# Nanobody design against a Methylobacterium VRR-NUC domain protein

Target, a VRR-NUC domain protein from Methylobacterium: MASRAQPEHHIQVAIVARLRGSFDAIVAAVPNGGRRGKREAVELRAEGVEPGHPDLIAYGRDGRVLLFEVKAAGGSLSAAQRRLIPNLRERGFPVAVVRDVEGAVQAMREAGFGPRRGPAPEPATEF

Starting nanobody (numbered sequentially along the chain): EVQLQASGGGLVQAGGSLRLSCAASGRTRGVYLMAWFRQAPGKEREFVTAIALITGSTSYTDSVKGRFTISRDNAKNTVYLEMNSLKPEDTAVYYCATVRGVLTDGIGDPEEYTYWGQGTQVTVSS

The predicted pose of the binder on its target:
Amino acid sequence: MASRAQPEHHIQVAIVARLRGSFDAIVAAVPNGGRRGKREAVELRAEGVEPGHPDLIAYGRDGRVLLFEVKAAGGSLSAAQRRLIPNLRERGFPVAVVRDVEGAVQAMREAGFGPRRGPAPEPATEF
Amino acid sequence: EVQLQASGGGLVQAGGSLRLSCAASGRTRGVYLMAWFRQAPGKEREFVTAIALITGSTSYTDSVKGRFTISRDNAKNTVYLEMNSLKPEDTAVYYCATVRGVLTDGIGDPEEYTYWGQGTQVTVSS
């Protein structure tokens, strides 16, 4: 195992920037990490955290959607991911597992996302 | 649910040709990839080729490059495998397979695929 959680974070940041800049899509993260207190799994599930959920969602035109699981080089899917990703696919939601910006760009093209139509929108500054 | 129907197998002399078809039906939204695998008696299922259905991009295992061609007809939800210069070692049951999404790595890993056709037998006699 060559990667740390911080490398996946950097990869994800790069992917988000590139996809937003290149494609006609809304790209959103599913926050399920970051600052962890000693929160119990029961509390997280009650708040809507779903173990194994992909890290990113791309929304395109006409209901097009692609879910992304972002892994560092050499990283493997967790047991929760191995259960949930097939379930999402069975329900009709396409998923790509990607390890770098180039893989994410290729996945967007293979899923039929079109190029960005104008200047990248200004990022939101409020949360 | 995605249903895959593979057909076109048969018995052929070495050097001959066959064309396999894989017709997809059911809920095909999000299906962007179609692959062929094959399994010879006593061996594990192995990757043969795949095509990205929207872009047309293809990949092939080394042993079939130059002899096999994958193509698609999106209007018919069908993928074809043209097999030329067939050899006895091409003898296998051929399966088509797919998944909802994109496989940027793992395209050759059968465990990445959710839906499988029942297979069609290809036998190449010497």

All structures and outcomes here were predicted by computer, and none was tested in the laboratory.

## Trial 1: Arg100Asn + Gly101Phe + Asp105Glu

All three mutations lay in the nanobody's CDR3. Arg100 had hydrogen-bonded to target Arg89 and Glu90, rested against Gly92 and paired backbones with Val95. Gly101 had grazed target Pro94 and Val95, and Asp105 had formed a salt bridge with target Arg99.

Predicted affinity fell sharply, and no reliable binding mode emerged. Asparagine probably lacked arginine's reach, and phenylalanine may have crowded the backbone pairing.

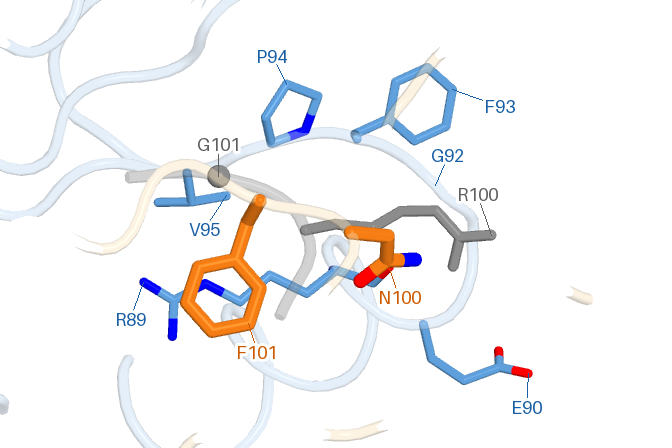
Arg100Asn and Gly101Phe near target Arg89, Glu90 and Val95, with old side chains gray, new ones orange and target residues blue. In every panel, a dashed line is a polar contact in that particular model; the text counts only contacts that most of the models share.

## Trial 2: Ala52Ile + Thr104Arg + Tyr115Leu

Ala52, in CDR2, had sat against target Glu110. In CDR3, Thr104 had touched target Gly103 and hydrogen-bonded to the Val97 backbone, while Tyr115 had skimmed Arg89 and Glu90.

The variant was predicted to bind much worse and could not be placed with confidence. Arginine may have been repelled by the target's own arginines, or isoleucine may have been too bulky.

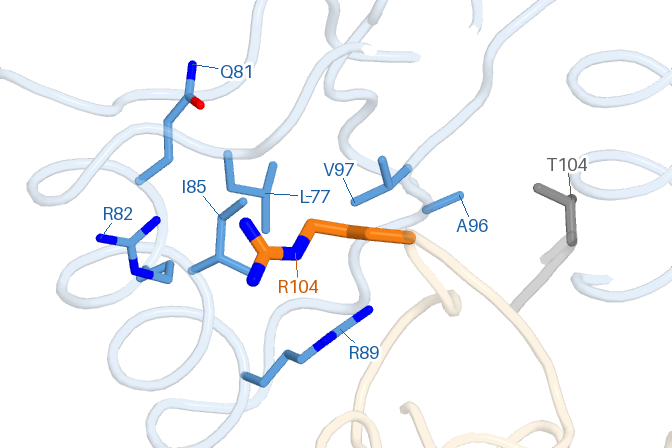
Thr104Arg, overlaid on the earlier pose, near target Ile85, Arg89 and Val97.

## Trial 3: Ile54Thr + Val102Pro + Asp105Ser

Ile54, in CDR2, had covered target Ala111 and Gly112. Val102 had paired backbones with target Val95 and leaned on Ala107 and Glu110, and Asp105 had bridged to Arg99.

Predicted binding was far weaker, with no settled pose. Proline has no backbone NH to donate, which could have disrupted the pairing, and serine could not keep the salt bridge.

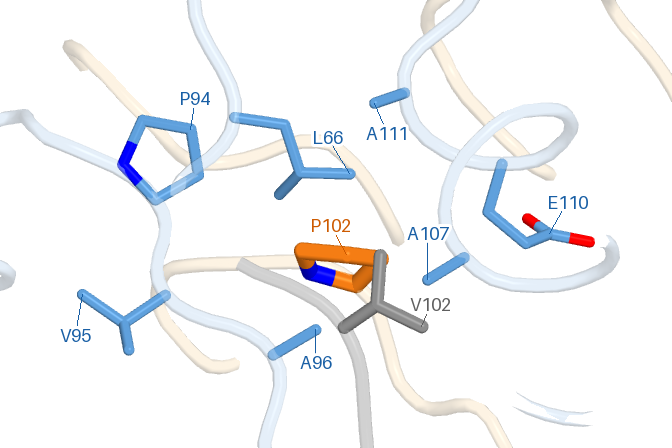
Val102Pro among target Val95, Ala107 and Glu110.

## Trial 4: Gly30Ala + Gly101Arg + Val102Ile

Gly30, in CDR1, and Gly101 had both brushed target Pro94. Val102 had lain between the target's Val95 strand and Ala107 helix.

This was expected to be a much weaker binder, and its position was uncertain. Each mutation added bulk, so a tight fit around that strand was a plausible cause.

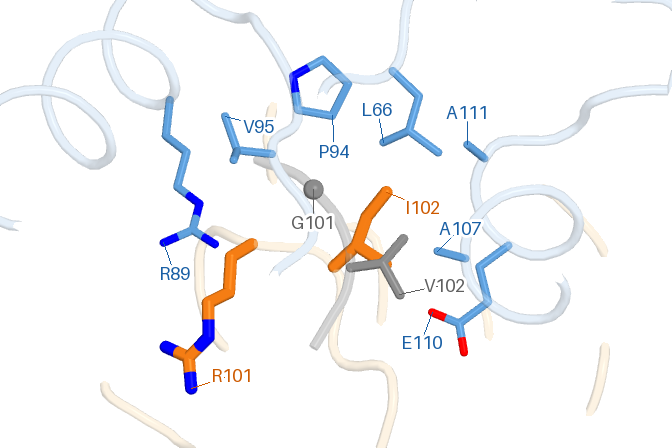
Val102Ile and Gly101Arg near target Pro94, Val95 and Ala107.

## Trial 5: Gly30His + Ala52Ser

Gly30 had made only glancing contact with target Pro94, and Ala52 had met Glu110.

Predicted affinity dropped steeply, leaving no dependable contacts to inspect. The modest original contacts did not explain so large a loss, though CDR1 may have needed glycine's flexibility.

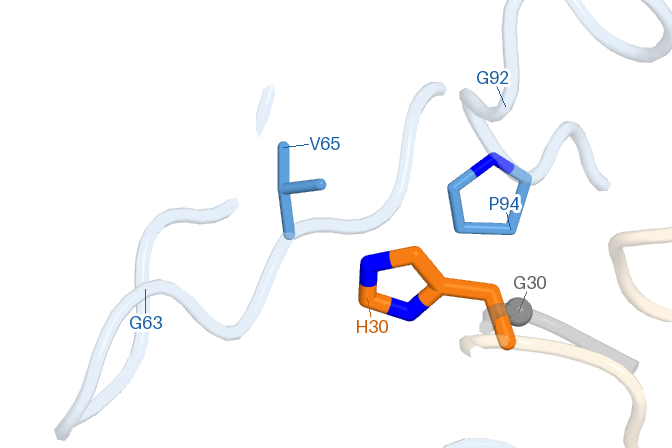
Gly30His near target Gly63, Gly92 and Pro94.

## Trial 6: Ala52Tyr + Arg100Asp + Asp105Trp

Ala52 had adjoined target Glu110, Arg100 had bonded to the backbone of Arg89 and Glu90, and Asp105 had paired with Arg99.

The combination was predicted to bind far worse, without a credible pose. Aspartate cannot donate hydrogen bonds to backbone carbonyls as arginine does, and tryptophan removed a complementary charge. Both probably hurt.

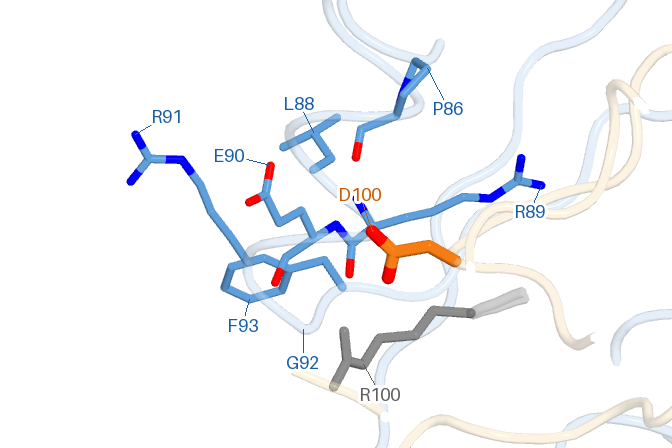
Arg100Asp, overlaid on the earlier pose, beside target Arg89, Glu90 and Gly92.

## Trial 7: Val99Gln + Val102Phe

In CDR3, Val99 had rested on target Arg89, and Val102 on Ala107 and Glu110.

Predicted binding weakened greatly, and no clear docking arrangement remained. Both sites may have favored a compact nonpolar side chain over a polar amide or large ring.

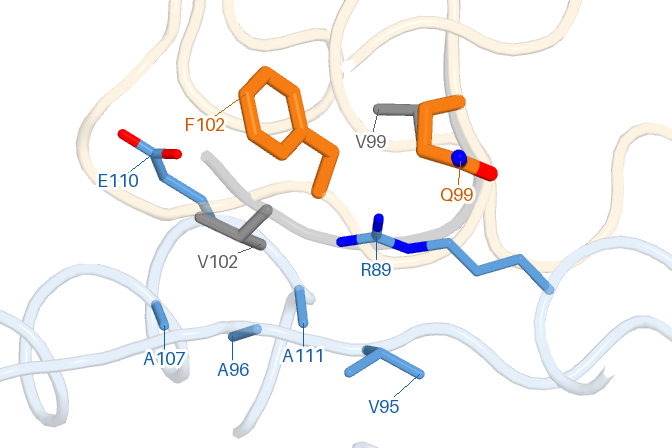
Val102Phe and Val99Gln, overlaid on the earlier pose, near target Arg89, Ala107 and Glu110.

## Trial 8: Ile54Lys + Gly101Trp

Ile54 had lain over target Ala111 and Gly112, while Gly101 had passed close to Pro94 and Val95.

A large fall in predicted affinity followed, with no trustworthy pose. Tryptophan probably found no room beside the strand, and lysine put a charge on a nonpolar contact.

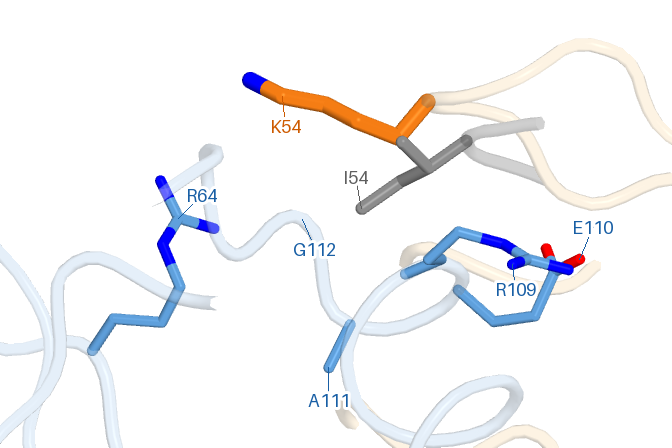
Ile54Lys near target Arg64, Ala111 and Gly112.

## Trial 9: Tyr32His + Ala52Gly

The ring of Tyr32, in CDR1, had pressed against target Pro94, Glu110 and Ala111. Ala52 had also touched Glu110.

The pair was predicted to bind worse, and its placement was unresolved. Both replacements were smaller and less hydrophobic, which may have loosened the packing around target Glu110.

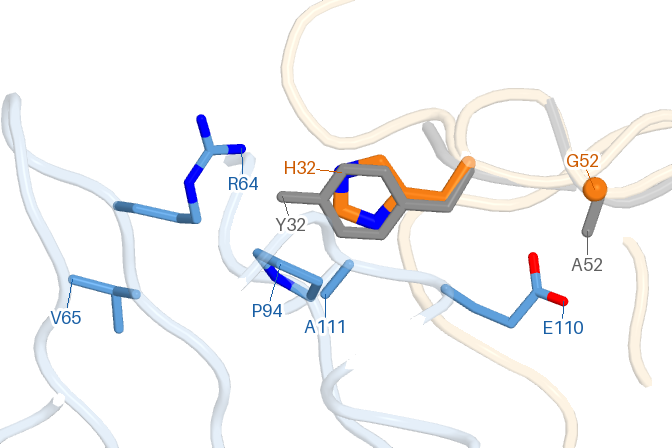
Tyr32His and Ala52Gly near target Pro94, Glu110 and Ala111.

## Trial 10: Tyr32Phe + Leu33Gly + Thr104Phe

Tyr32 had covered target Pro94, Glu110 and Ala111, whereas neighboring Leu33 had no lasting target contact. Thr104 had touched target Gly103 and bonded to the Val97 backbone.

Predicted affinity rose, and this became the best design so far, with all three mutations carried forward. Phe32 kept tyrosine's contacts, and Gly33 stayed off the target. Phe104 gave up the hydrogen bond but spread over target Gly103, Gln106 and Ala107. Nanobody Thr55 also gained contact with target Arg109, and Arg100 with Pro94. Added nonpolar packing may have helped, although no mutation could be credited separately.

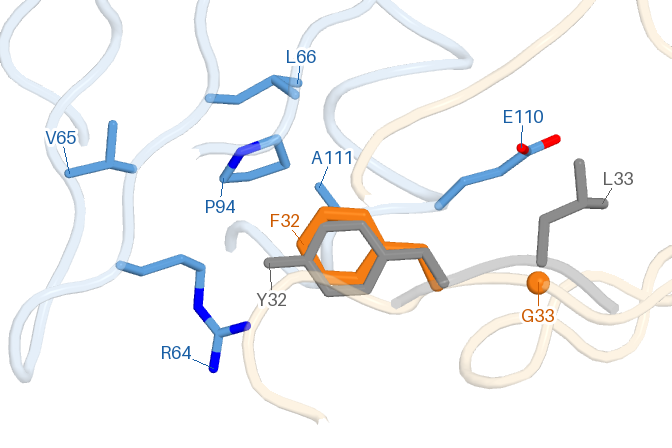
Tyr32Phe and Leu33Gly, shown with target Pro94, Glu110 and Ala111.

## Trial 11: Arg29His + Gly101Val

In the best design so far, CDR1's Arg29 had only skimmed target Asp62, Gly63 and Gly92. Gly101 had still grazed Pro94 and Val95.

The variant was expected to be a far weaker binder and had no well-defined pose. Like earlier replacements of Gly101, valine may have obstructed the backbone pairing on either side.

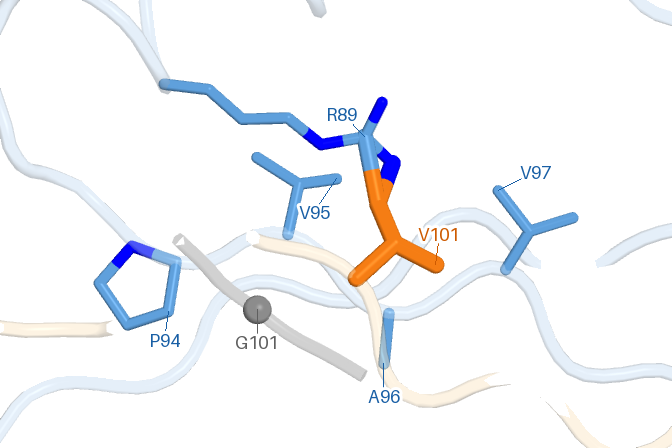
Gly101Val beside target Pro94, Val95 and Ala96.

## Trial 12: Arg100Lys + Gly101Ala + Glu112Ile

Arg100 had hydrogen-bonded to target Arg89 and Val95 and lain along Gly92 and Pro94. Gly101 had brushed target Pro94 and Val95, and CDR3's Glu112 had lightly touched Arg89.

Predicted binding was much weaker, with no convincing complex. Lysine kept the charge but lost arginine's flat hydrogen-bonding group, and even alanine may have been too large at 101.

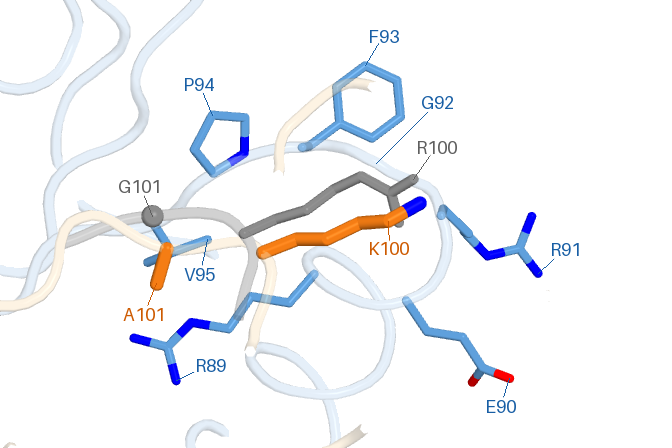
Arg100Lys and Gly101Ala near target Arg89, Gly92 and Val95.

## Trial 13: Phe32Tyr + Val99Thr + Phe104Val

Phe32 had contacted target Pro94, Glu110 and Ala111, Val99 had met Arg89, and Phe104 had covered Gly103, Gln106 and Ala107.

Predicted affinity fell, and the pose became uncertain. Hydroxyls added at nanobody positions 32 and 99 may have been costly to bury, though the starting design had accommodated Tyr32. The valine's own effect could not be separated.

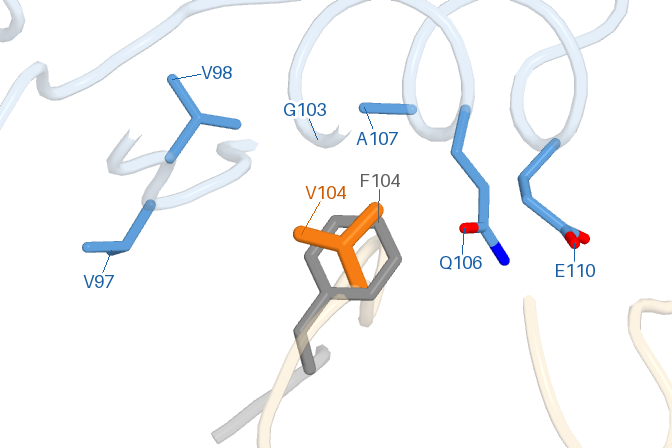
Phe104Val near target Gly103, Gln106 and Ala107.

## Trial 14: Ala52Leu + Ile54Val + Phe104Tyr

Ala52, Ile54 and Phe104 had all lain along one target helix, touching Glu110, Ala111 and Gly103 respectively, among other residues.

The result was predicted to bind far worse and lacked a reliable pose. Leucine may have crowded the helix, valine offered less surface, and tyrosine added a polar group. Any of these could have contributed.

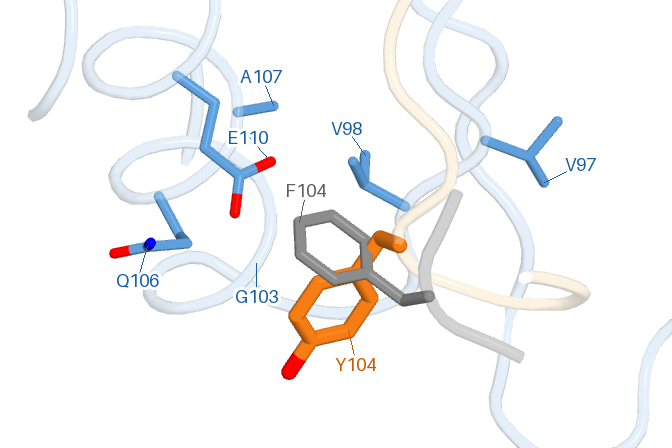
Phe104Tyr near target Val97, Gln106 and Ala107.

## Trial 15: Arg29Ser + Phe104Val

Arg29 had made faint contact with target Asp62, Gly63 and Gly92, and Phe104 had rested on Gly103, Gln106 and Ala107.

Predicted binding was much stronger, and both mutations were kept in the new best design so far. Ser29 just grazed target Gly92, and Val104 retained Gly103 and Gln106. Nanobody Thr55 lost contact with target Glu110, and Arg100 with Pro94.

These reduced contacts did not explain the gain. Shedding a long, weakly engaged arginine or a bulky ring may have let the loops settle more easily. Phe104Val had also appeared in trial 13, so its effect seemed to depend on, or be outweighed by, its companions.

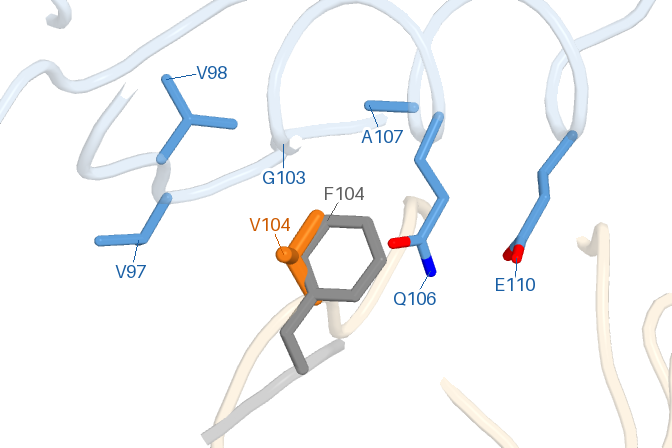
Phe104Val alongside target Val97, Gly103 and Gln106.

## Trial 16: Phe32Tyr + Arg100Lys + Leu103Ala

Phe32 had sat on target Pro94, Glu110 and Ala111, and Arg100 had engaged Arg89, Gly92 and Val95. Leu103, in CDR3, had brushed target Arg89 and Gln106.

Predicted affinity fell a long way, and no firm pose was found. Lysine again may have been unable to reproduce arginine's bonding, although neither lysine variant isolated that change.

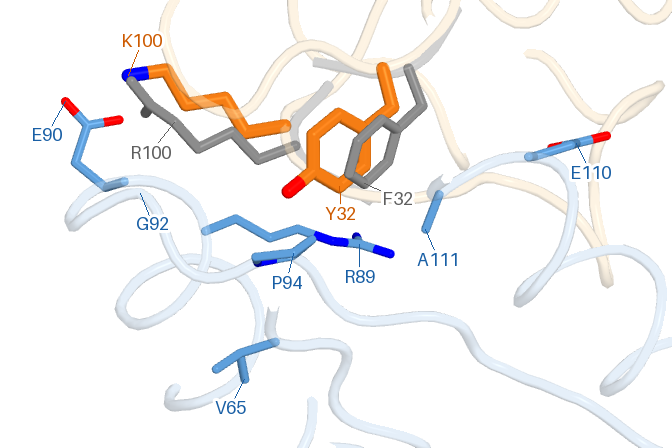
Arg100Lys and Phe32Tyr near target Arg89, Pro94 and Glu110.

## Trial 17: Phe32Ala + Arg100Ser + Val102Leu

Phe32 had covered the patch around target Pro94. Arg100 and Val102 had both paired backbones with target Val95, their side chains reaching Arg89 and Ala107 respectively.

This was expected to be a much weaker binder, with no dependable placement. Alanine and serine probably stripped away central contacts, while leucine may have overfilled valine's site.

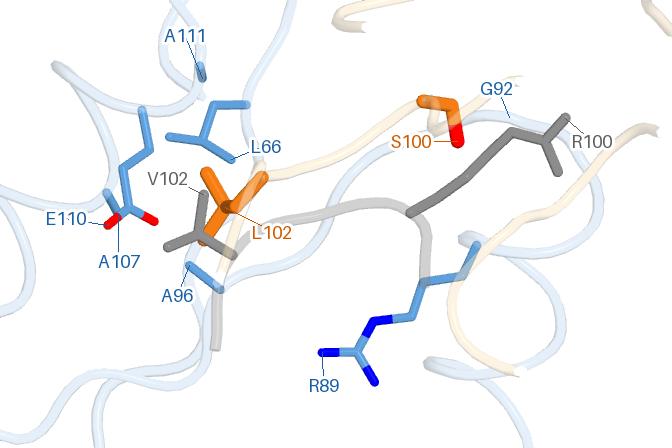
Val102Leu and Arg100Ser near target Arg89, Ala107 and Glu110.

## Trial 18: Ser29Gln + Val99Asp

Ser29 had only just reached target Gly92, and Val99 had leaned on Arg89.

The variant was predicted to bind much worse, and its pose was unresolved. Aspartate might have paired with the target arginine, but the result, like those with glutamine and threonine at 99, suggested that nonpolar packing mattered more. The longer Gln29 could also have contributed.

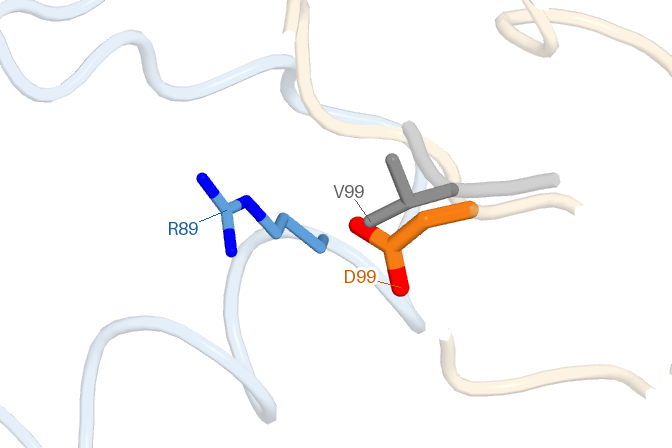
Val99Asp beside target Arg89.

## The final design

The best design overall came from trial 15 and differed from the start by Arg29Ser + Tyr32Phe + Leu33Gly + Thr104Val. It was predicted to bind far better than the starting nanobody, with moderate confidence in its interface. Nanobody Glu1 lay near target Glu90, a possible repulsion.

Final sequence: EVQLQASGGGLVQAGGSLRLSCAASGRTSGVFGMAWFRQAPGKEREFVTAIALITGSTSYTDSVKGRFTISRDNAKNTVYLEMNSLKPEDTAVYYCATVRGVLVDGIGDPEEYTYWGQGTQVTVSS

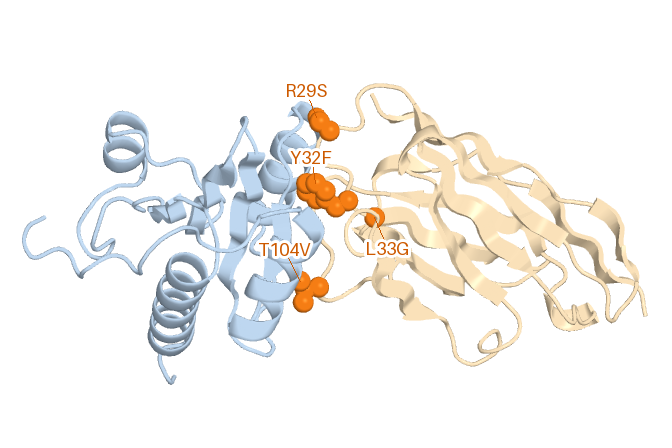
The final complex, with the target pale blue, the nanobody pale orange and side chains that differ from the start as orange spheres.

## What this target wants from a binder

Every trial combined mutations, so preferences at single positions remain inferences.

The predictions favored a CDR3 that paired its backbone with target Val95 through Arg100 and Val102, with glycine between them. Arginine at 100 also bonded to the backbone of target Arg89, and valine at 102 fitted against Ala107 and Glu110. On either side, the favored residues were nonpolar Val99 against target Arg89, compact Val104 against Gly103 and Gln106, and acidic Asp105 opposite Arg99.

In CDR1, the predictions favored an aromatic ring at 32 over target Pro94, Glu110 and Ala111, a small serine at 29 and glycine at 30. Arg27, never varied, bonded to the backbone of target Arg91. In CDR2, small Ala52 and hydrophobic Ile54 met target Glu110 through Gly112, with Thr55 against Arg109.

The changes to avoid, judging by predicted binding, were any side chain at 101, replacement of Arg100 even by lysine, proline or extra bulk at 102, polar groups at 99, and substitutions at 52, 54 or 105.